# A nanobody interface with a bacterial nucleotidyl transferase domain

A leucine on a target helix, ringed by side chains from the binder's loops, is the landmark of this site. The target is a bacterial polymerase nucleotidyl transferase domain-containing protein, and the binder is a 126-residue nanobody. All structures and outcomes here are computed predictions, and none has been measured.

Target sequence: MVSNKNDIIMFLQTHKDEMAQRFGVVSVGLFGSYARGEAREDSDIDIAIEIRSKKKSLGNFLGIRRYLEQQLGKTVDLGIESTLKPLAREMVAKEIIHV

Starting nanobody: QVQLQESGGGLVQAGGSLRLSCAASGRTFSDLSMGWYRQAPGKEREFVATIDRGGITDYADSVKGRFTISRDNAKNTVYLQMNSLKPEDTAVYYCAAFDESDEDWFSGFGVNFKYWGQGTQVTVSS

Predicted complex (target, then binder):
Amino acid sequence: MVSNKNDIIMFLQTHKDEMAQRFGVVSVGLFGSYARGEAREDSDIDIAIEIRSKKKSLGNFLGIRRYLEQQLGKTVDLGIESTLKPLAREMVAKEIIHV
Amino acid sequence: QVQLQESGGGLVQAGGSLRLSCAASGRTFSDLSMGWYRQAPGKEREFVATIDRGGITDYADSVKGRFTISRDNAKNTVYLQMNSLKPEDTAVYYCAAFDESDEDWFSGFGVNFKYWGQGTQVTVSS
């Protein structure tokens, strides 16, 4: 179970190639309370990804979320960065840490 | 264009079971991903369950272990089996669908369910 920003970033960096090969993930970033250093014990981990268009499907998306939750030991609030509405995209862009 | 019609709602005692059905027409059903939402009086519509084209499922935490979503592509129908019903499950239940070939089926952190049924009432008495 990860407990802070550095643990999460290390996991994402270490597993980036697996996520690309297995799920078609082409970018991944951490944002939200963990990225800001404000997370509580019960905080969800906010992650934004981009997926190759041929791999964009509900089944693959749910598989990625399940993989991340199993590996990180916490609930993951997963989004696809390119689909964020303009206000949300601006807010996420201010704090996101792409690995 | 997709048309969705729910059935199987009704009044049931707490602890009981109901099975909801949703018939789909207007597109090849096997291309659709399906879901169930519910809306209790005075509350916002909330996610219940989804099943993708290949049968991968997801559930709201409040219904895990009690509700099962399934699909029968030969009958163009999605089901929600609801067991161990509680008064807090009382709501109008909506069938919903989207086609993954549509460009905007996902927005931000959620699925944009494009097609909706008219709803079926489920009332669970104590």

Numbering runs sequentially along each chain, without an antibody scheme. The leucine is target L58, and binder D52, F98, E100 and W105 start in contact with it. Binder D58 forms a salt bridge with target R65, while part of CDR3 lies along the target strand from D77 to I80. Each candidate is made from the current lead and compared with it.

## CDR3 beside the target's lysine

The predicted annotation for S107E is affinity-enhancing. Binder S107 only grazes target T83 and K85, whereas the longer glutamate rests against K85 and forms a salt bridge with it. Pairing opposite charges probably explains the gain, and S107E is carried forward.

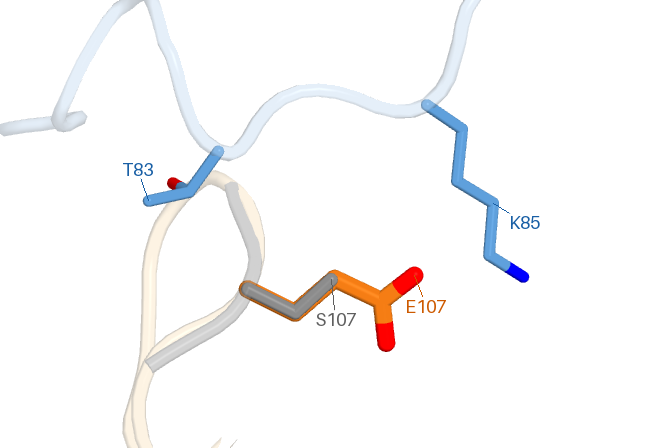
S107E beside target T83 and K85, with the old side chain in gray, the new one in orange and target residues in blue. Each close-up shows one of several predicted models, with close polar atoms joined by dashes; a bond that most other predictions lack is treated as absent in the text.

## Around target L58 and G59

For I56P, the computed result is much weaker binding. Binder I56, in CDR2, lies against target G59, and with proline the nanobody has no reliable placement on the target. Isoleucine may fit closely over the glycine, a fit that the short, rigid proline ring cannot reproduce.

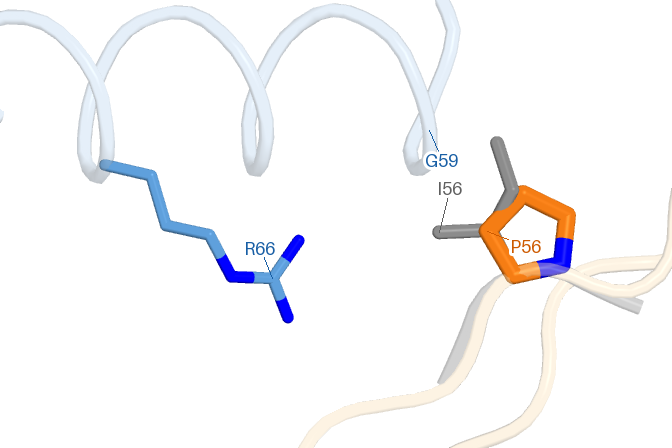
I56P laid onto the earlier design's pose, with target G59 and R66.

The binder with W105E is predicted to be a far weaker hit than the current lead. The CDR3 tryptophan covers target K56, S57 and L58, and its replacement leaves the bound arrangement uncertain. Despite the nearby lysine, a negative charge seems a poor substitute for a broad aromatic surface.

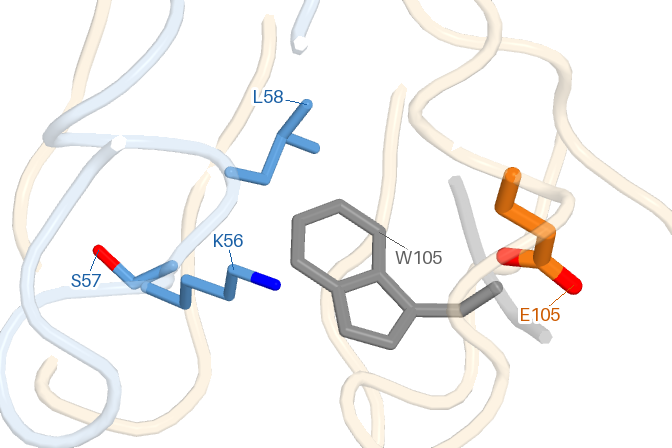
W105E with target K56, S57 and L58.

E100M is annotated as strongly affinity-reducing in the prediction. Binder E100, in CDR3, touches target S57 and hydrogen-bonds to the backbone of L58. Methionine gives no dependable model of the complex. It has similar reach but no carboxylate, which suggests that the hydrogen bond helps position the loop.

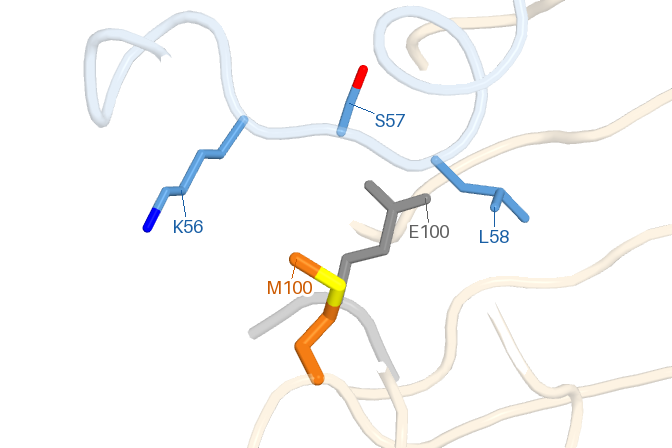
E100M with target K56, S57 and L58.

Tighter binding is computed for T50L. Binder T50, in CDR2, scarcely reaches target L58 and L62, but leucine settles against L58. The longer, nonpolar side chain probably buries more of that hydrophobic residue. T50L joins S107E in the current lead.

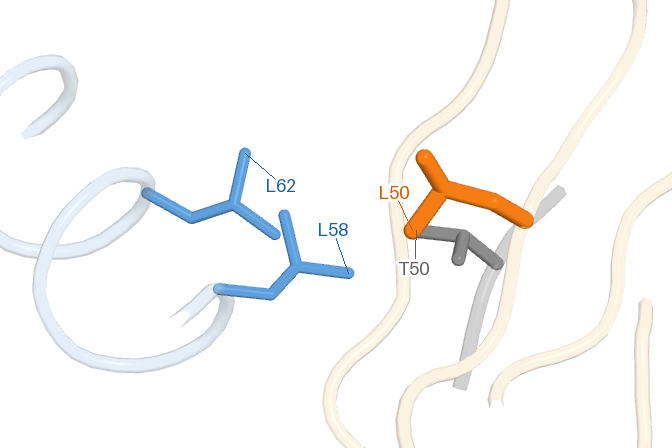
T50L with target L58 and L62.

## CDR3 near target T83, and a position in CDR2

With E107Q, the binder is a weaker predicted hit than the current lead. Glutamine keeps the shape of glutamate but removes its charge. The salt bridge to target K85 gives way to glancing contact with T83 and K85, and binder F106 loses its contact with T83. Shape alone appears insufficient here.

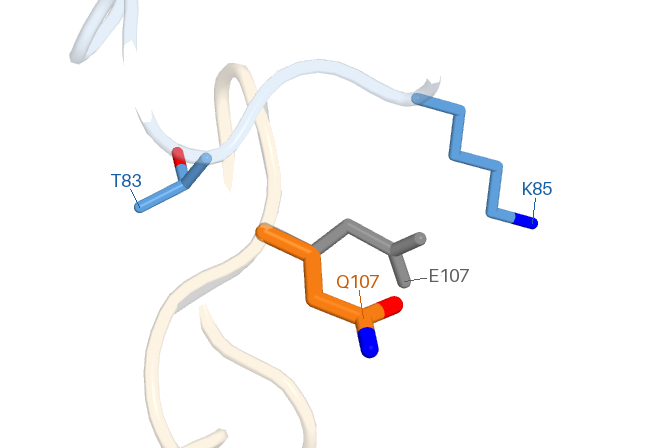
E107Q with target T83 and K85.

The prediction labels R53W roughly affinity-neutral. Neither arginine nor tryptophan at this CDR2 position keeps a steady contact with the target, which may be why so large a chemical change matters so little. Neighbouring binder D52 does stop touching target L58. The edit is not kept.

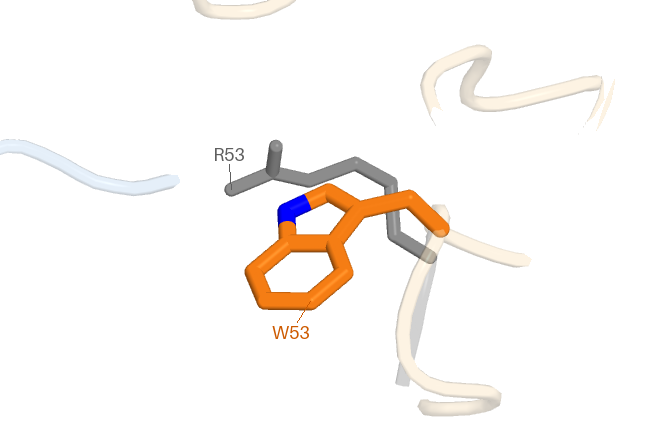
R53W, with no target residue close enough to draw.

E107L is computed to weaken binding sharply. Leucine gives up the packing and salt bridge with target K85 and merely brushes T83, while binder F106 again leaves T83. The penalty exceeds that of glutamine, perhaps because leucine lacks polarity as well as charge.

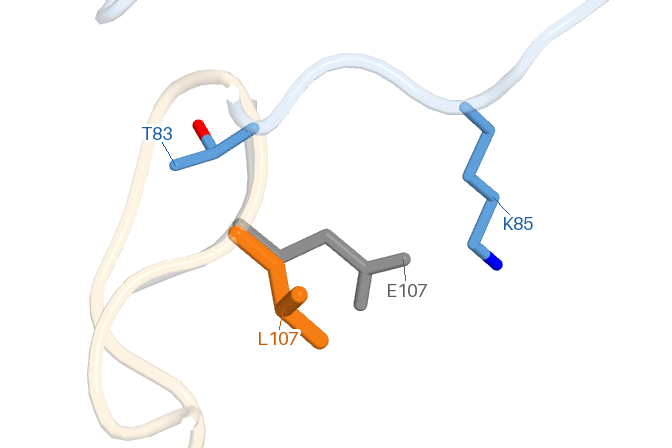
E107L with target T83 and K85.

The binder carrying G108S is expected to be a much weaker hit than the current lead. The backbone of binder G108 hydrogen-bonds to the backbones of target I80 and T83. Serine loses those bonds and only skims the area, and binder V111 comes away from target L58. Such a close approach probably needs glycine's small size or its unusual backbone freedom.

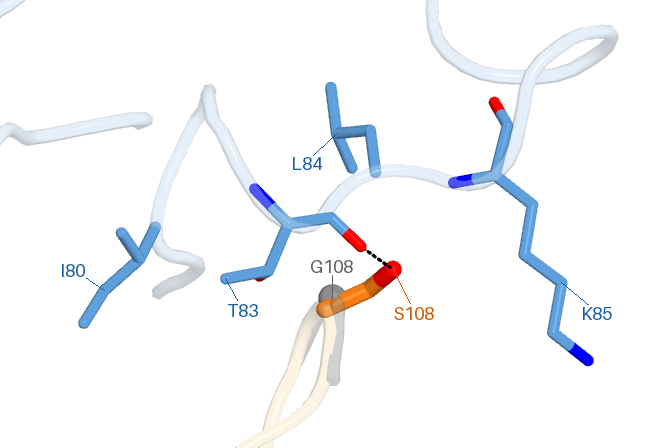
G108S with target I80, T83, L84 and K85.

The modelled annotation for F106T is strongly affinity-reducing. Binder F106 nestles against target F61, I80 and T83. Threonine keeps I80 and hydrogen-bonds to T83, but leaves F61.

The interface also shifts. Binder W105 reaches target F61, binder E107 makes a backbone hydrogen bond with target K85, and binder F109 meets target V92. Meanwhile, binder L50, I56 and G108 lose their respective links to target L58, G59 and I80. The new contacts apparently cannot repay the loss of the ring and the arrangement it supports.

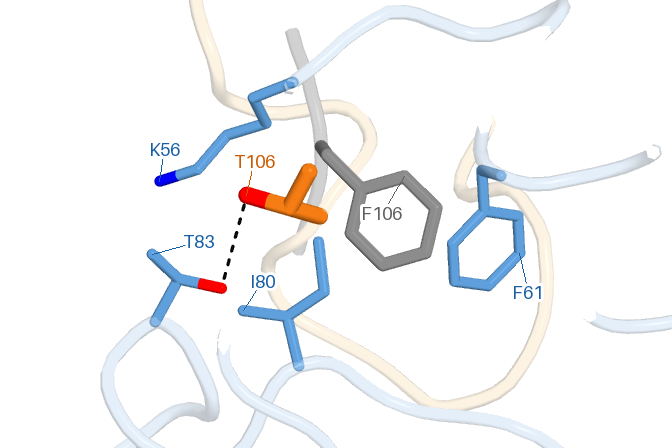
F106T with target K56, F61, I80 and T83.

## CDR1 and the acidic side chains of CDR3 and CDR2

For F29I, computed binding is essentially unaltered. Neither residue at this CDR1 position engages the target consistently, so a small effect is plausible. Elsewhere, binder E100 gains packing against target L58 as binder V111 loses it. The current lead retains F29.

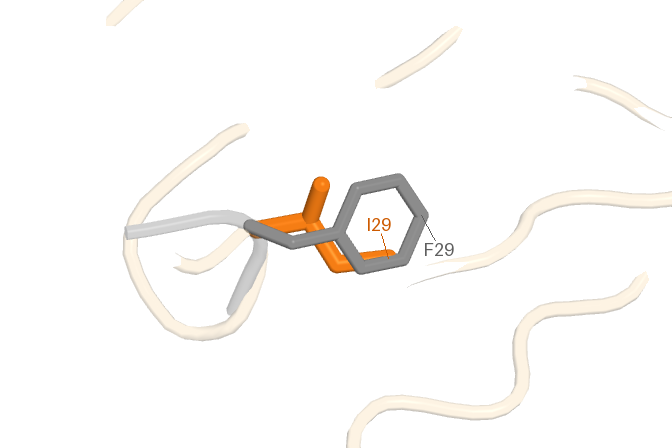
F29I, with no target residue near enough to appear.

The binder with E107S is predicted to be a far weaker hit than the current lead. Restoring serine trades the salt bridge to target K85 for faint contact with T83 and K85, although binder D52 gains a hydrogen bond to the backbone of target G59. Charge again seems decisive. With L50 now present, the loss is larger than the original gain, a difference the contacts do not explain.

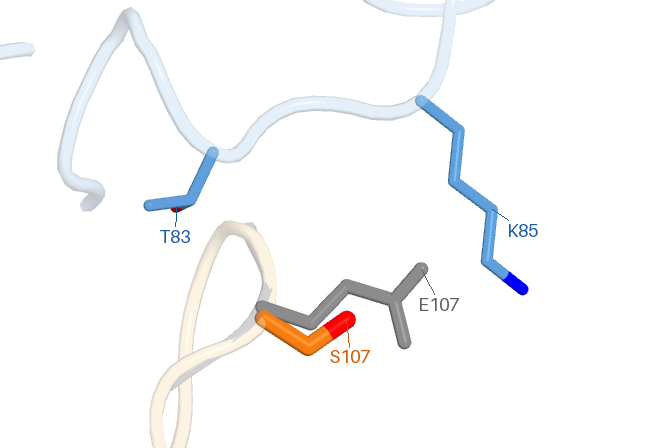
E107S with target T83 and K85.

D52E receives a predicted annotation of strongly affinity-reducing. Binder D52, in CDR2, sits against target L58, and glutamate leaves the nanobody without a convincing docked position. Because the charge is unchanged, the extra methylene is the likely problem, perhaps through crowding against the helix.

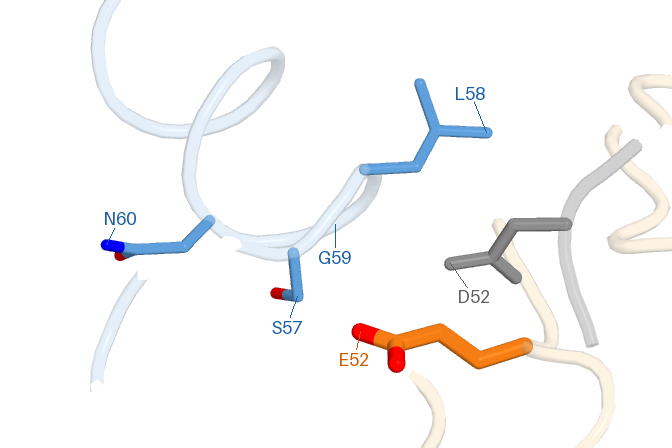
D52E with target S57, L58, G59 and N60.

## The patch on the target strand

Much weaker binding is computed for F109I. Binder F109, in CDR3, spans target F31, L78, G79 and L84, while isoleucine reaches only L78 and G79. Binder F106 also loses target T83, and packing on target L58 passes from binder V111 to E100. The shorter, branched side chain seems unable to cover the patch.

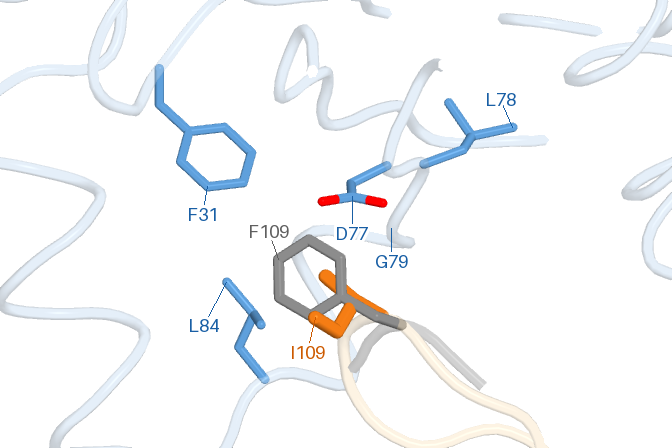
F109I with target F31, D77, L78, G79 and L84.

With F109M, the binder is modelled as a far weaker hit than the current lead. Methionine follows target D77, L78 and G79 but misses F31 and L84, and the same exchange occurs at L58. Both replacements are hydrophobic, so the breadth of the flat ring probably matters beyond its nonpolar character.

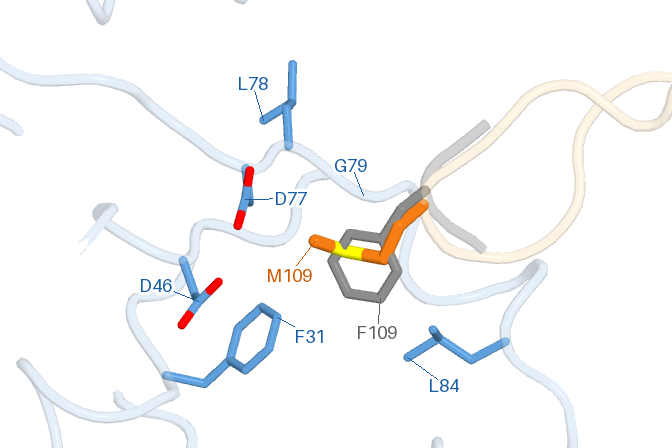
F109M with target F31, D46, D77, L78, G79 and L84.

## The helical face from target L58 to L62

The prediction marks V111P as affinity-enhancing. Valine and proline at this CDR3 position both rest on target L58, so the contacts offer no explanation. Proline may hold the loop in a shape suited to binding. V111P is carried forward with T50L and S107E.

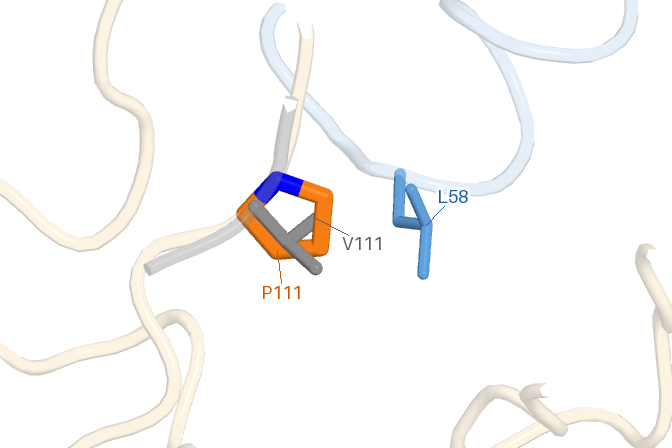
V111P with target L58.

For I56F, the computed outcome is weaker binding. Phenylalanine contacts target G59 just as isoleucine does, leaving the cause unclear. Taken with the proline candidate, it suggests that this CDR2 position prefers isoleucine's particular shape.

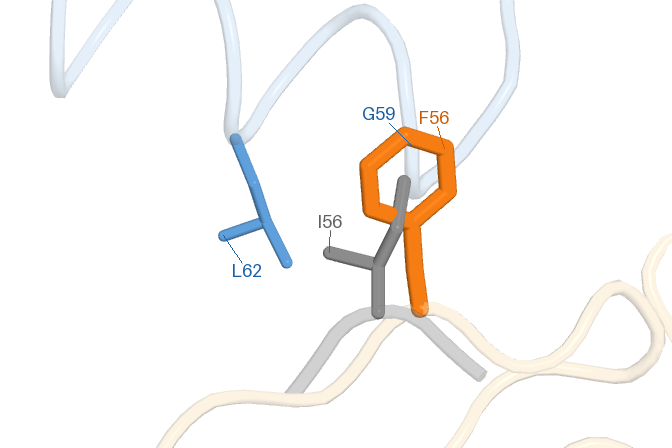
I56F with target G59 and L62.

The binder with F106L is a much weaker predicted hit than the current lead. Leucine keeps target F61 and I80 and adds K56, but loses T83, and binder I56 parts from target G59. Threonine also breaks that I56 contact, so the aromatic ring may help seat the whole nanobody.

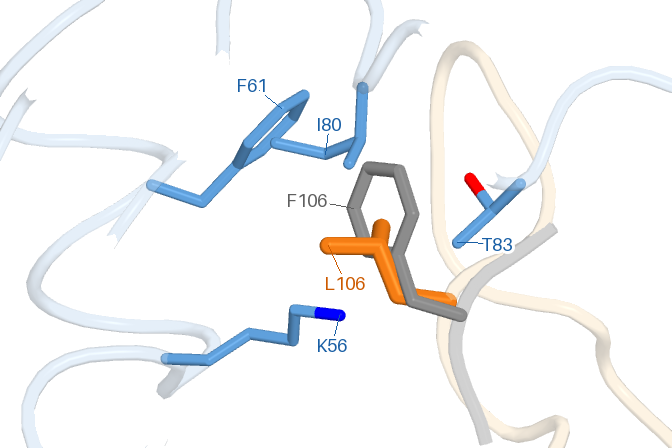
F106L with target K56, F61, I80 and T83.

The predicted annotation for F98L is about affinity-neutral. Binder F98, in CDR3, leans on target L58, which leucine hardly reaches. However, binder D52 gains a hydrogen bond to the backbone of target G59, and binder I56 meets target L62, possibly offsetting the loss. The edit is not kept.

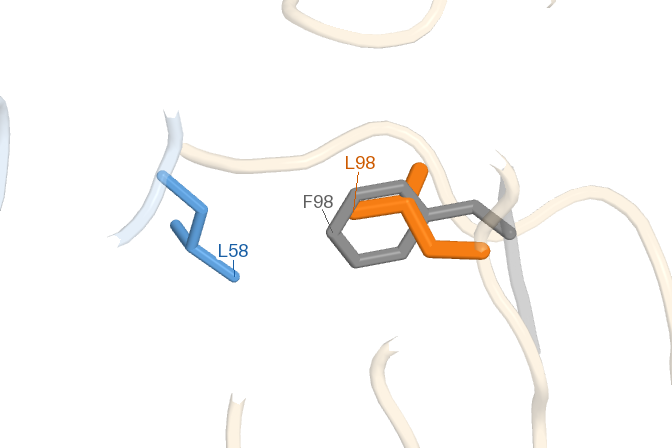
F98L with target L58.

## The whole interface

The best design overall is T50L + S107E + V111P. It is predicted to bind far better than the starting nanobody, and its interface is modelled with confidence.

Final nanobody: QVQLQESGGGLVQAGGSLRLSCAASGRTFSDLSMGWYRQAPGKEREFVALIDRGGITDYADSVKGRFTISRDNAKNTVYLQMNSLKPEDTAVYYCAAFDESDEDWFEGFGPNFKYWGQGTQVTVSS

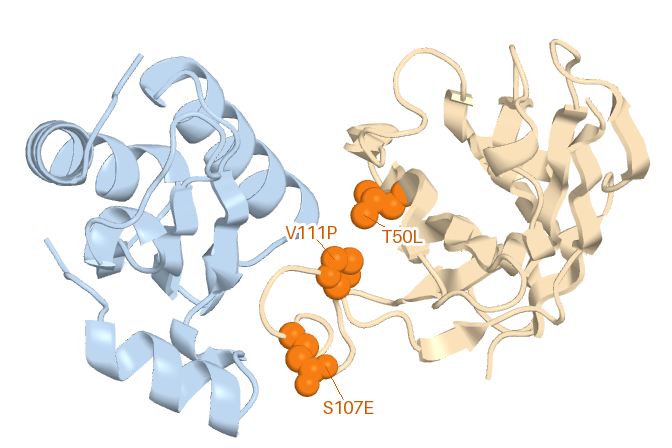
The final complex, with the target in pale blue, the binder in pale orange and side chains that differ from the start as orange spheres.

Around target L58 and G59, the predictions favor close packing from binder L50, I56, W105 and P111, a short acidic residue at 52, and glutamate at 100 to meet the target backbone. Binder D58 keeps its salt bridge with target R65, though no candidate tests it.

Near the target strand, they favor phenylalanine at binder positions 106 and 109, with glycine at 108 for backbone pairing. Glutamate is preferred at 107, beside target K85, although the final model shows packing there without the earlier salt bridge.

Binder positions 29, 53 and 98 tolerate the edits tried. For predicted affinity, the changes to avoid are removing the rings at 105, 106 or 109, neutralizing 100 or 107, lengthening 52, placing proline or phenylalanine at 56, and adding a side chain at 108.